The target is a PRD domain-containing protein from Listeria: MSFETDWQMISERSGDAMFFEKVMKKAKTEAEHDGIFLEPAQELGLASHVAAMIRRGREGEMFTIEDKALFDEVSLDSLYLAARICGMVSGIHEDEKYLLSIHFETAKLN

The starting antibody Fv, numbered sequentially along its heavy (H:) and light (L:) chains: VH: QVQLQESGGGLVQPRGSLKLSCAASGFDFSSRGFNWVRQAPGKGLEWVARIRNSDGEIATYYADSVRDRFTISRDDSQSMLYLQMNNLKTEDTGIYYCVRNQVIGIFDYWGQGTTLTVSS VL: DIQLTQSPSSLAVSAGEKVTMNCKSSQNLYHERLLLNLLAWYRQKPGQSPKLLIYWASIRFSGVPDRFTGSGSGTDFTLTISSVQAEDLAVYYCKQSYSDTTFGGGTKLEIK

Predicted complex (target, then binder):
Amino acid sequence: MSFETDWQMISERSGDAMFFEKVMKKAKTEAEHDGIFLEPAQELGLASHVAAMIRRGREGEMFTIEDKALFDEVSLDSLYLAARICGMVSGIHEDEKYLLSIHFETAKLN
Amino acid sequence: QVQLQESGGGLVQPRGSLKLSCAASGFDFSSRGFNWVRQAPGKGLEWVARIRNSDGEIATYYADSVRDRFTISRDDSQSMLYLQMNNLKTEDTGIYYCVRNQVIGIFDYWGQGTTLTVSS
Amino acid sequence: DIQLTQSPSSLAVSAGEKVTMNCKSSQNLYHERLLLNLLAWYRQKPGQSPKLLIYWASIRFSGVPDRFTGSGSGTDFTLTISSVQAEDLAVYYCKQSYSDTTFGGGTKLEIK
């Protein structure tokens, strides 16, 4: 599957492809301003997560993270970046920033 | 460039003690968590202990096989990781690796290891 | 504890051949909220320390050649080397980080 085909499938799964594209553009721009550059596979992973997050907000699916210790080594800059992006999406749990932050943090492996 | 160098291995009798060290350089030491991983001769890898980064309250985690005998610690001012090993057993014999944690158990850099032999 | 079982325990192939090795987990490694399988693959060449190859089941670490492919989900995972090279002589370990990090027993790859 090509990057473009996977991207289109992810965008459709969000339930709001136009908003999905807006959030992803902002996420990439903000990450780059913070010195975080995602490789294509990492970008698809972030996109898949953002699409799911948008869908959860639209459908009112609330959750809590039962094991926050998984995220205890996420740097504050990745967490703050994730919080800014999560702030664009209505109807999501405040813990979404922990989930999203993993994608920004692991991009530092590059 | 990232470097991790273990030291302090040697020959110790059962029930003895030994402290391993790991000197780190080339990155912001305080921003990263660390692990010790060991490998018995001719055997596979076994996780031993983890210490979180220093961005908050430091937490430590241990494998059941070493809990209450081993203590992981760090000195951020010297960029040093430690493993204090007490009440050593012959099954603790092996190569001990200092390992940097990225996030959610991604072990991105490993030292070359230091050898512990526990023998009567 | 989550147990990881790797198979085969060893194999020998000629250079250029395709190799497939498996890792089975006693528990589901898929984190439903992260949408990630918390499994990684490491390579340990003779006399060397392990090195990261694949994380989150399928993402290559920086600098890892594209002949290495990770796949699978949940409890069943696969590492594939599409065209084995001489430098791929090593023991390959899977590792889970869902709970209290554990390693599989390893698969030893030899080149005829």

All structures and binding changes here come from a model's predictions, not from measurements.

Problem: What does H:Arg32Tyr/H:Gly56Glu/H:Ile104Val do to the starting design?

Solution: The modelled interface deteriorates. In CDR-H3, H:Ile104 rests against the target's Phe71 and Ile102, while the shorter valine reaches only Ile102. The other two positions make no steady contact, but the loss cannot be assigned to valine alone.

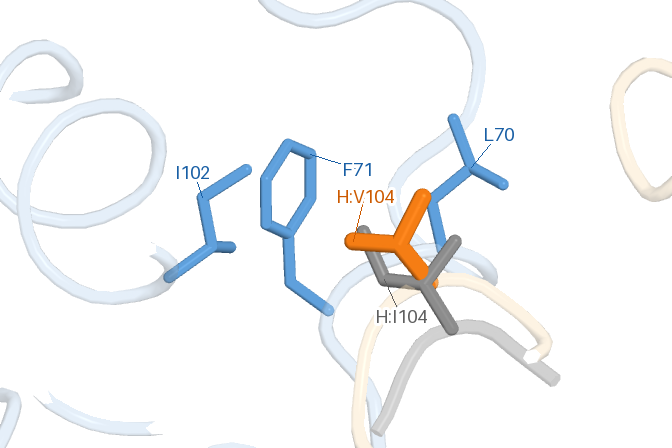
H:Ile104Val is shown with the old side chain gray, the new one orange, and target Leu70, Phe71 and Ile102 blue. Throughout, dashed lines are the polar contacts of just the one model drawn; the text goes by what most predictions agree on, which may be fewer bonds.

Problem: With the starting design still the parent, how does H:Gln102Leu/H:Ile104Val/L:Arg33Gln fare?

Solution: Predicted binding is about unchanged, so the parent stays. H:Leu102 loses glutamine's hydrogen bond to the target's Glu105 backbone but adds packing against Thr106, and H:Val104 again misses Phe71. In CDR-L1, L:Gln33 trades a salt bridge with target Glu61 for hydrogen bonds to the Thr64 and Glu66 backbone. These exchanges may cancel.

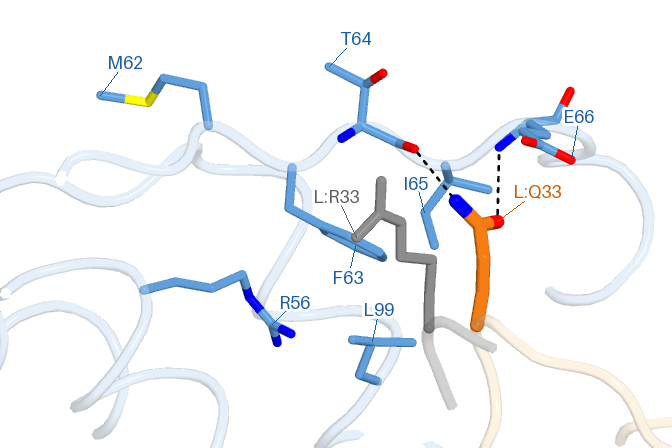
L:Arg33Gln is shown with target Phe63, Thr64, Glu66 and Leu99.

Problem: What follows from H:Gly33Tyr/H:Val103His/L:Phe61Trp?

Solution: A large predicted loss. In the parent, H:Gly33 grazes target Glu73, H:Val103 meets Glu105, and L:Phe61 lies against Leu109. Every replacement is bulkier, so crowding is plausible, but the model cannot place this variant reliably enough to tell.

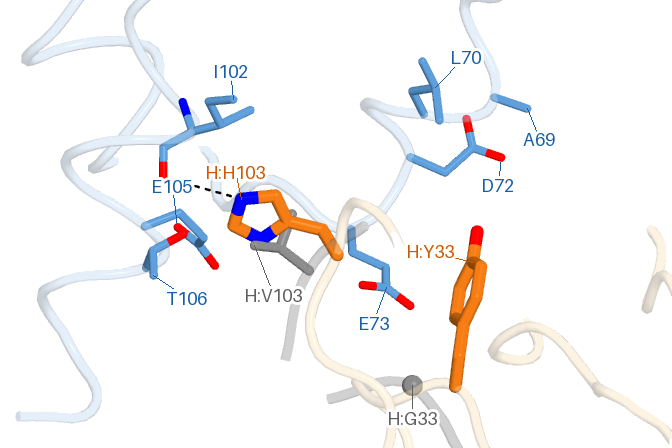
H:Val103His and H:Gly33Tyr appear with target Glu73, Ile102 and Glu105.

Problem: How does H:Arg52Tyr/H:Asn101Tyr/L:Leu34Phe compare with the parent?

Solution: It underperforms badly in silico. The aromatic rings keep their predecessors' packing partners, but hydrogen bonds from H:Arg52 to the target's Asp72 backbone and from H:Asn101 to Glu73 disappear, as do H:Arg50's salt bridges to both. Packing alone probably serves this acidic loop poorly.

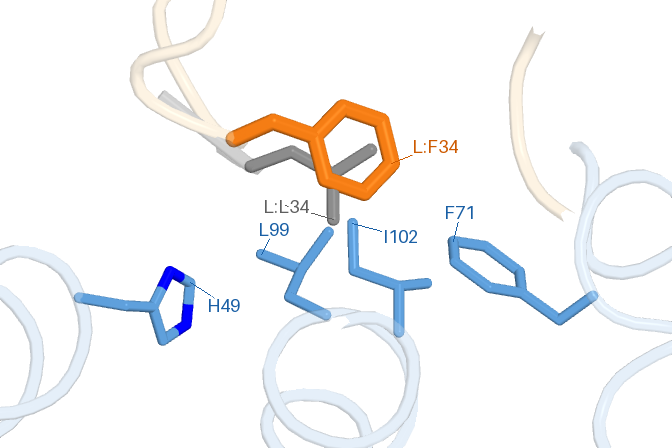
L:Leu34Phe is drawn with target Phe71, Leu99 and Ile102.

Problem: What is the effect of H:Arg52Thr/H:Asn53Glu/L:Arg33Gln?

Solution: The model finds little difference, and the parent is retained. The CDR-H2 mutations remove hydrogen bonds to the target backbone at Asp72 and Glu73, while L:Gln33 gains one at Thor64. The contacts do not explain why a more negative CDR-H2 is tolerated beside these acids.

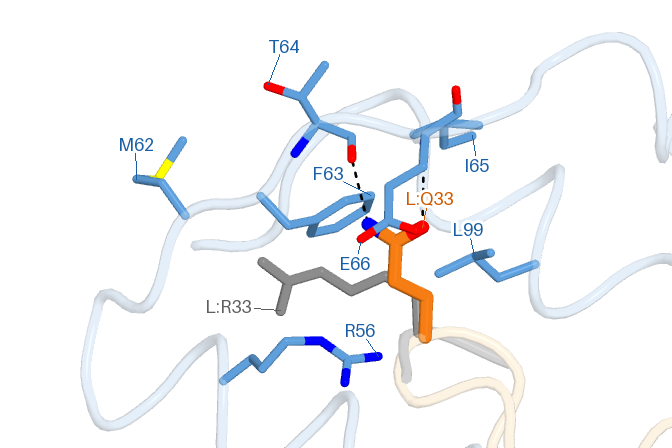
L:Arg33Gln appears with target Phe63, Thor64 and Leu99.

Problem: Does H:Val103Tyr/L:Arg33Leu/L:Leu34Val help or hurt?

Solution: It is expected to hurt greatly, and no dependable binding arrangement emerges. Tyrosine may crowd the site beside target Glu105, while L:Val34 may fall short of the hydrophobic Phe71, Leu99 and Ile102 patch that leucine covered. L:Leu33 also lacks the charge to pair with Glu61.

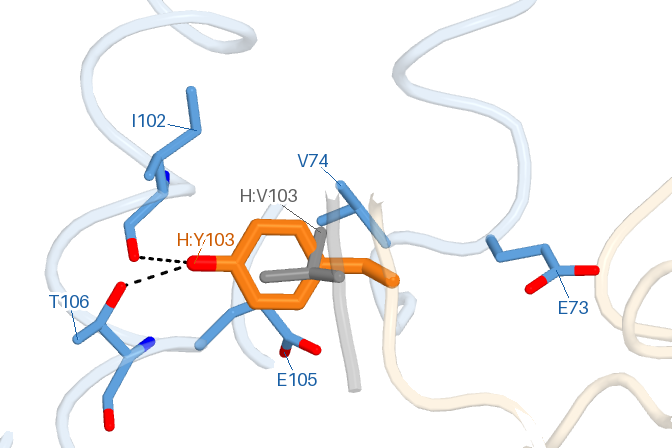
H:Val103Tyr is shown with target Glu73, Val74, Ile102 and Glu105.

Problem: How does the model judge H:Ile51Val/L:Arg33Ala/L:Tyr55Phe?

Solution: This variant is less likely to bind, by the model. L:Ala33 keeps target Leu99 but loses Glu61 and Phe63. Framework residue L:Phe55 still meets Leu109 but lacks the hydroxyl that bonded to Gln42. H:Ile51 hardly touched the target, although neighbouring H:Arg50 loses its salt bridges in this trial.

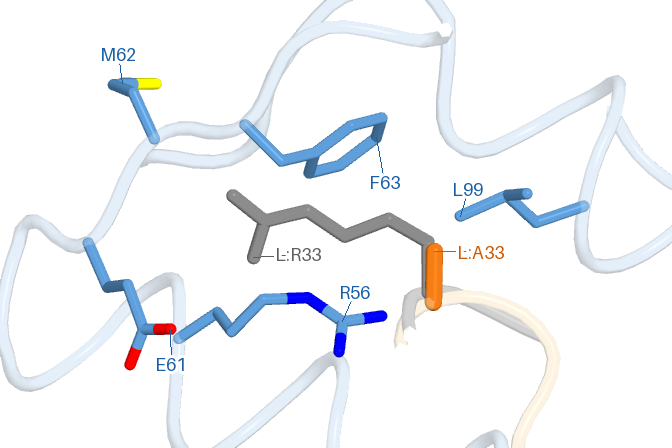
L:Arg33Ala is drawn with target Glu61, Phe63 and Leu99.

Problem: What happens with L:His31Trp/L:Leu34Ser/L:Leu36His?

Solution: The modelled interface deteriorates sharply, leaving the antibody's placement uncertain. L:His31 and L:Leu36 only brushed the target, whereas L:Leu34 sat on its hydrophobic patch. Small, polar serine there is a plausible cause, though this trial does not isolate it.

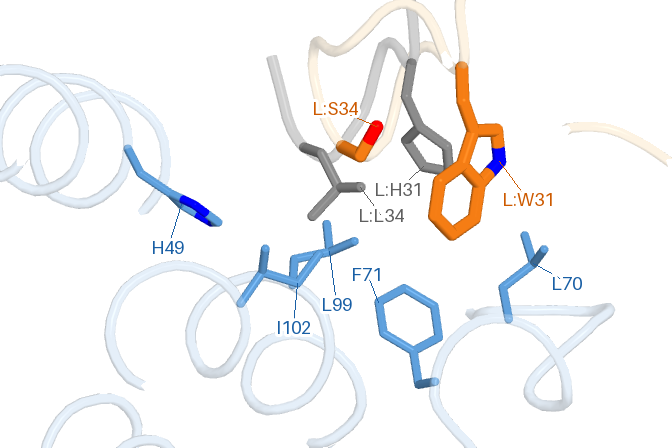
L:Leu34Ser and L:His31Trp appear with target Leu70, Phe71, Leu99 and Ile102.

Problem: How does H:Ser31Ala/H:Asn101Arg/L:Arg33Gln fare?

Solution: It outperforms the parent in silico and replaces it. H:Arg101 turns a hydrogen bond with target Glu73 into a salt bridge, which may suit the acidic loop. L:Gln33 gives up the Glu61 salt bridge but stays against Phe63 and Leu99. H:Ala31 makes no steady contact.

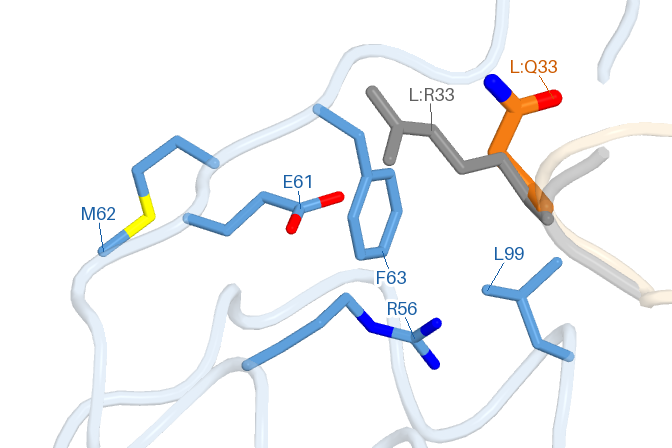
L:Arg33Gln is shown with target Glu61, Phe63 and Leu99.

Problem: What does L:Gln33Tyr/L:Leu34Asn/L:Trp56Met do to this parent?

Solution: It brings a predicted loss. L:Tyr33 adds contact with target Arg56, but polar L:Asn34 leaves Phe71 and Ile102 while picking up His49. In CDR-L2, tryptophan spanned target Ile102, His103 and Thr106, whereas methionine meets only Thr106. Thinner coverage of this helix probably outweighs the additions.

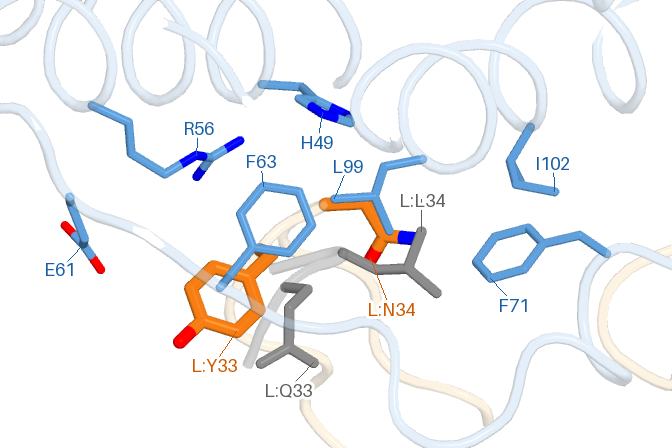
L:Gln33Tyr and L:Leu34Asn are drawn with target His49, Arg56, Phe71 and Leu99.

Problem: What follows from H:Val103Met/L:Gln33Tyr/L:Leu34Gln?

Solution: Binding becomes far less likely, by the model, with no trustworthy structure to inspect. Methionine may be too long for valine's place against target Ile102 and Glu105, and L:Gln34 too polar for the hydrophobic patch.

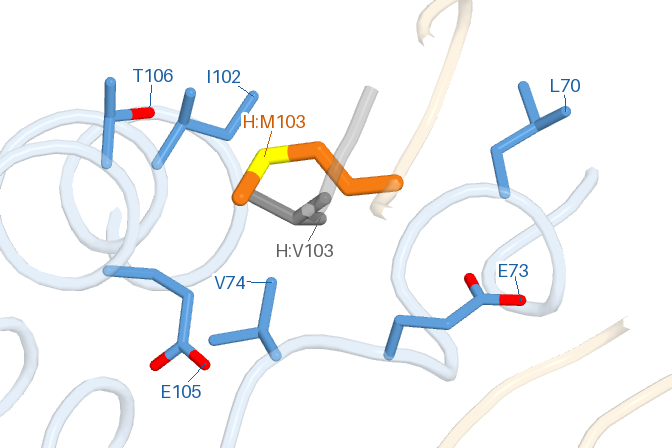
H:Val103Met appears with target Glu73, Val74, Ile102 and Glu105.

Problem: Does H:Arg32Tyr/H:Asn53Ile/H:Ile104Val help or hurt?

Solution: It is expected to help, and all three mutations carry forward. H:Val104 keeps target Ile102 and gains a hydrogen bond between its backbone and Leu70's. H:Ile53 exchanges hydrogen bonds with Glu73 for packing against Asp72, while H:Tyr32 grazes Glu73. Two of these mutations appeared in the unfavourable first trial, so context seems to matter.

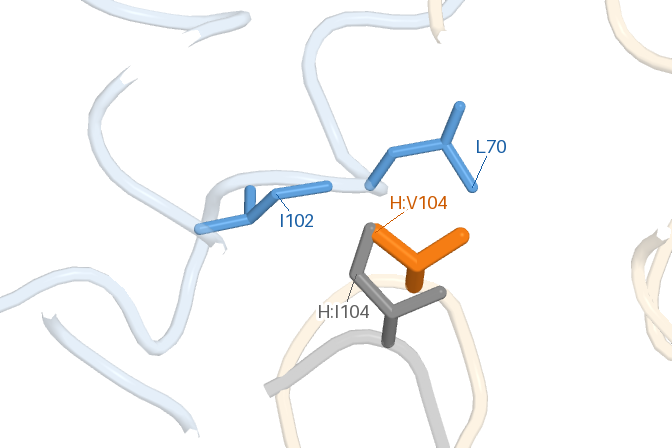
H:Ile104Val is shown with target Leu70 and Ile102.

Problem: How does H:Ala31Arg/H:Ile53His/L:Gln33Asp compare with this parent?

Solution: It underperforms severely in silico. H:Arg31 only skims the target, and H:His53 gains a hydrogen bond to the Asp72 backbone. However, both L:Asp33 and neighbouring L:Leu34 lose target Leu99. A short, charged side chain may sit poorly against that nonpolar surface.

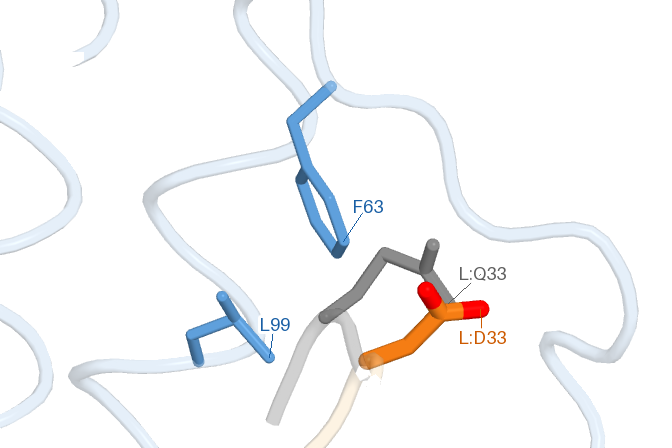
L:Gln33Asp is drawn with target Phe63 and Leu99.

Problem: What is the effect of H:Arg52Leu/L:Leu36Asn/L:Phe61Leu?

Solution: The predicted loss is large. In this parent H:Arg52 forms a salt bridge with target Asp72, which leucine can only lean against. L:Asn36 remains peripheral and L:Leu61 keeps Leu109. The missing charge may contribute, although H:Thr52 was tolerated in an earlier background.

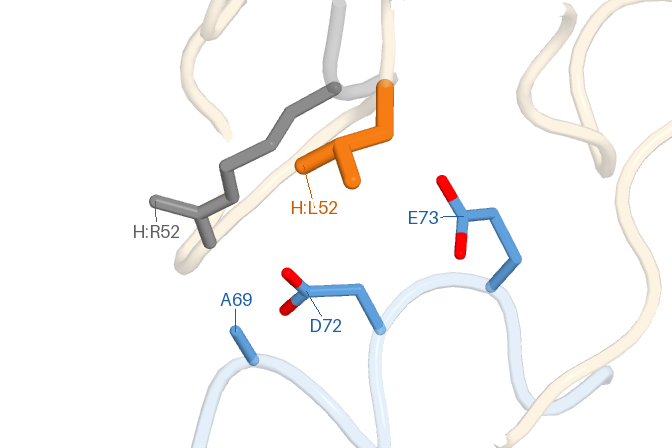
H:Arg52Leu appears with target Ala69, Asp72 and Glu73.

Problem: What happens with H:Arg52Lys/H:Arg101Asn/H:Gly105Asn?

Solution: The modelled interface improves, and the mutations are kept. H:Lys52 forms salt bridges with both target Asp72 and Glu73 and bonds to Ala69's backbone. This may compensate for restoring H:Asn101, which offers Glu73 a hydrogen bond without a charge. H:Asn105 only brushes Leu70. Elsewhere, L:Gln33 shifts to the backbone of target Thr64 and Glu66.

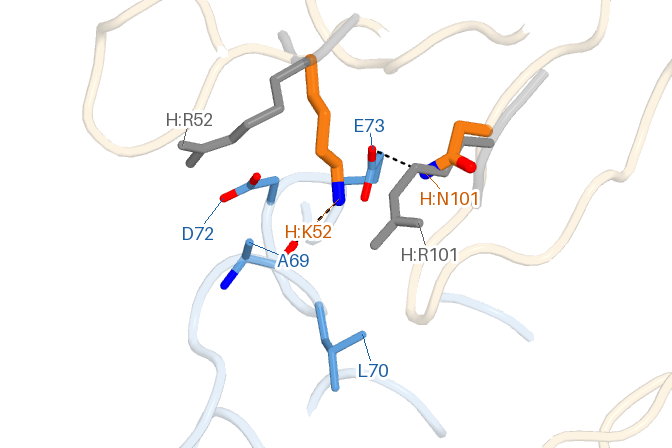
H:Arg52Lys and H:Arg101Asn are shown with target Ala69, Asp72 and Glu73.

This design is the best overall, with a confidently modelled interface and a large predicted gain over the start. It carries H:Ser31Ala/H:Arg32Tyr/H:Arg52Lys/H:Asn53Ile/H:Ile104Val/H:Gly105Asn/L:Arg33Gln: VH: QVQLQESGGGLVQPRGSLKLSCAASGFDFSAYGFNWVRQAPGKGLEWVARIKISDGEIATYYADSVRDRFTISRDDSQSMLYLQMNNLKTEDTGIYYCVRNQVVNIFDYWGQGTTLTVSS VL: DIQLTQSPSSLAVSAGEKVTMNCKSSQNLYHEQLLLNLLAWYRQKPGQSPKLLIYWASIRFSGVPDRFTGSGSGTDFTLTISSVQAEDLAVYYCKQSYSDTTFGGGTKLEIK

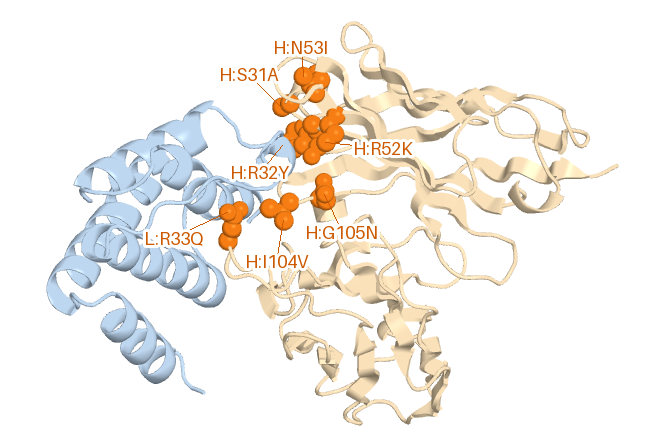
The final complex shows the target pale blue and the binder pale orange, with side chains that differ from the start as orange spheres.

The predictions favor charged and polar partners for the target's Asp72 and Glu73, supplied by H:Lys52, H:Ser54 and H:Asn101, and a hydrogen-bonding L:Gln33 for the Thor64 and Glu66 backbone. Around target Phe71 and Ile102 they favor aliphatic side chains: H:Val103, H:Val104 and L:Leu34. Aromatic L:Tyr55, L:Trp56 and L:Phe61 cover the target helix from Ile102 to Leu109, with the tyrosine also bonding to Gln42.

They disfavor enlarging H:Val103, replacing L:Leu34, putting an acid in place of L:Gln33, or facing the acidic loop with tyrosines instead of H:Lys52 and H:Asn101. Because every trial combines mutations, each of these preferences remains an inference.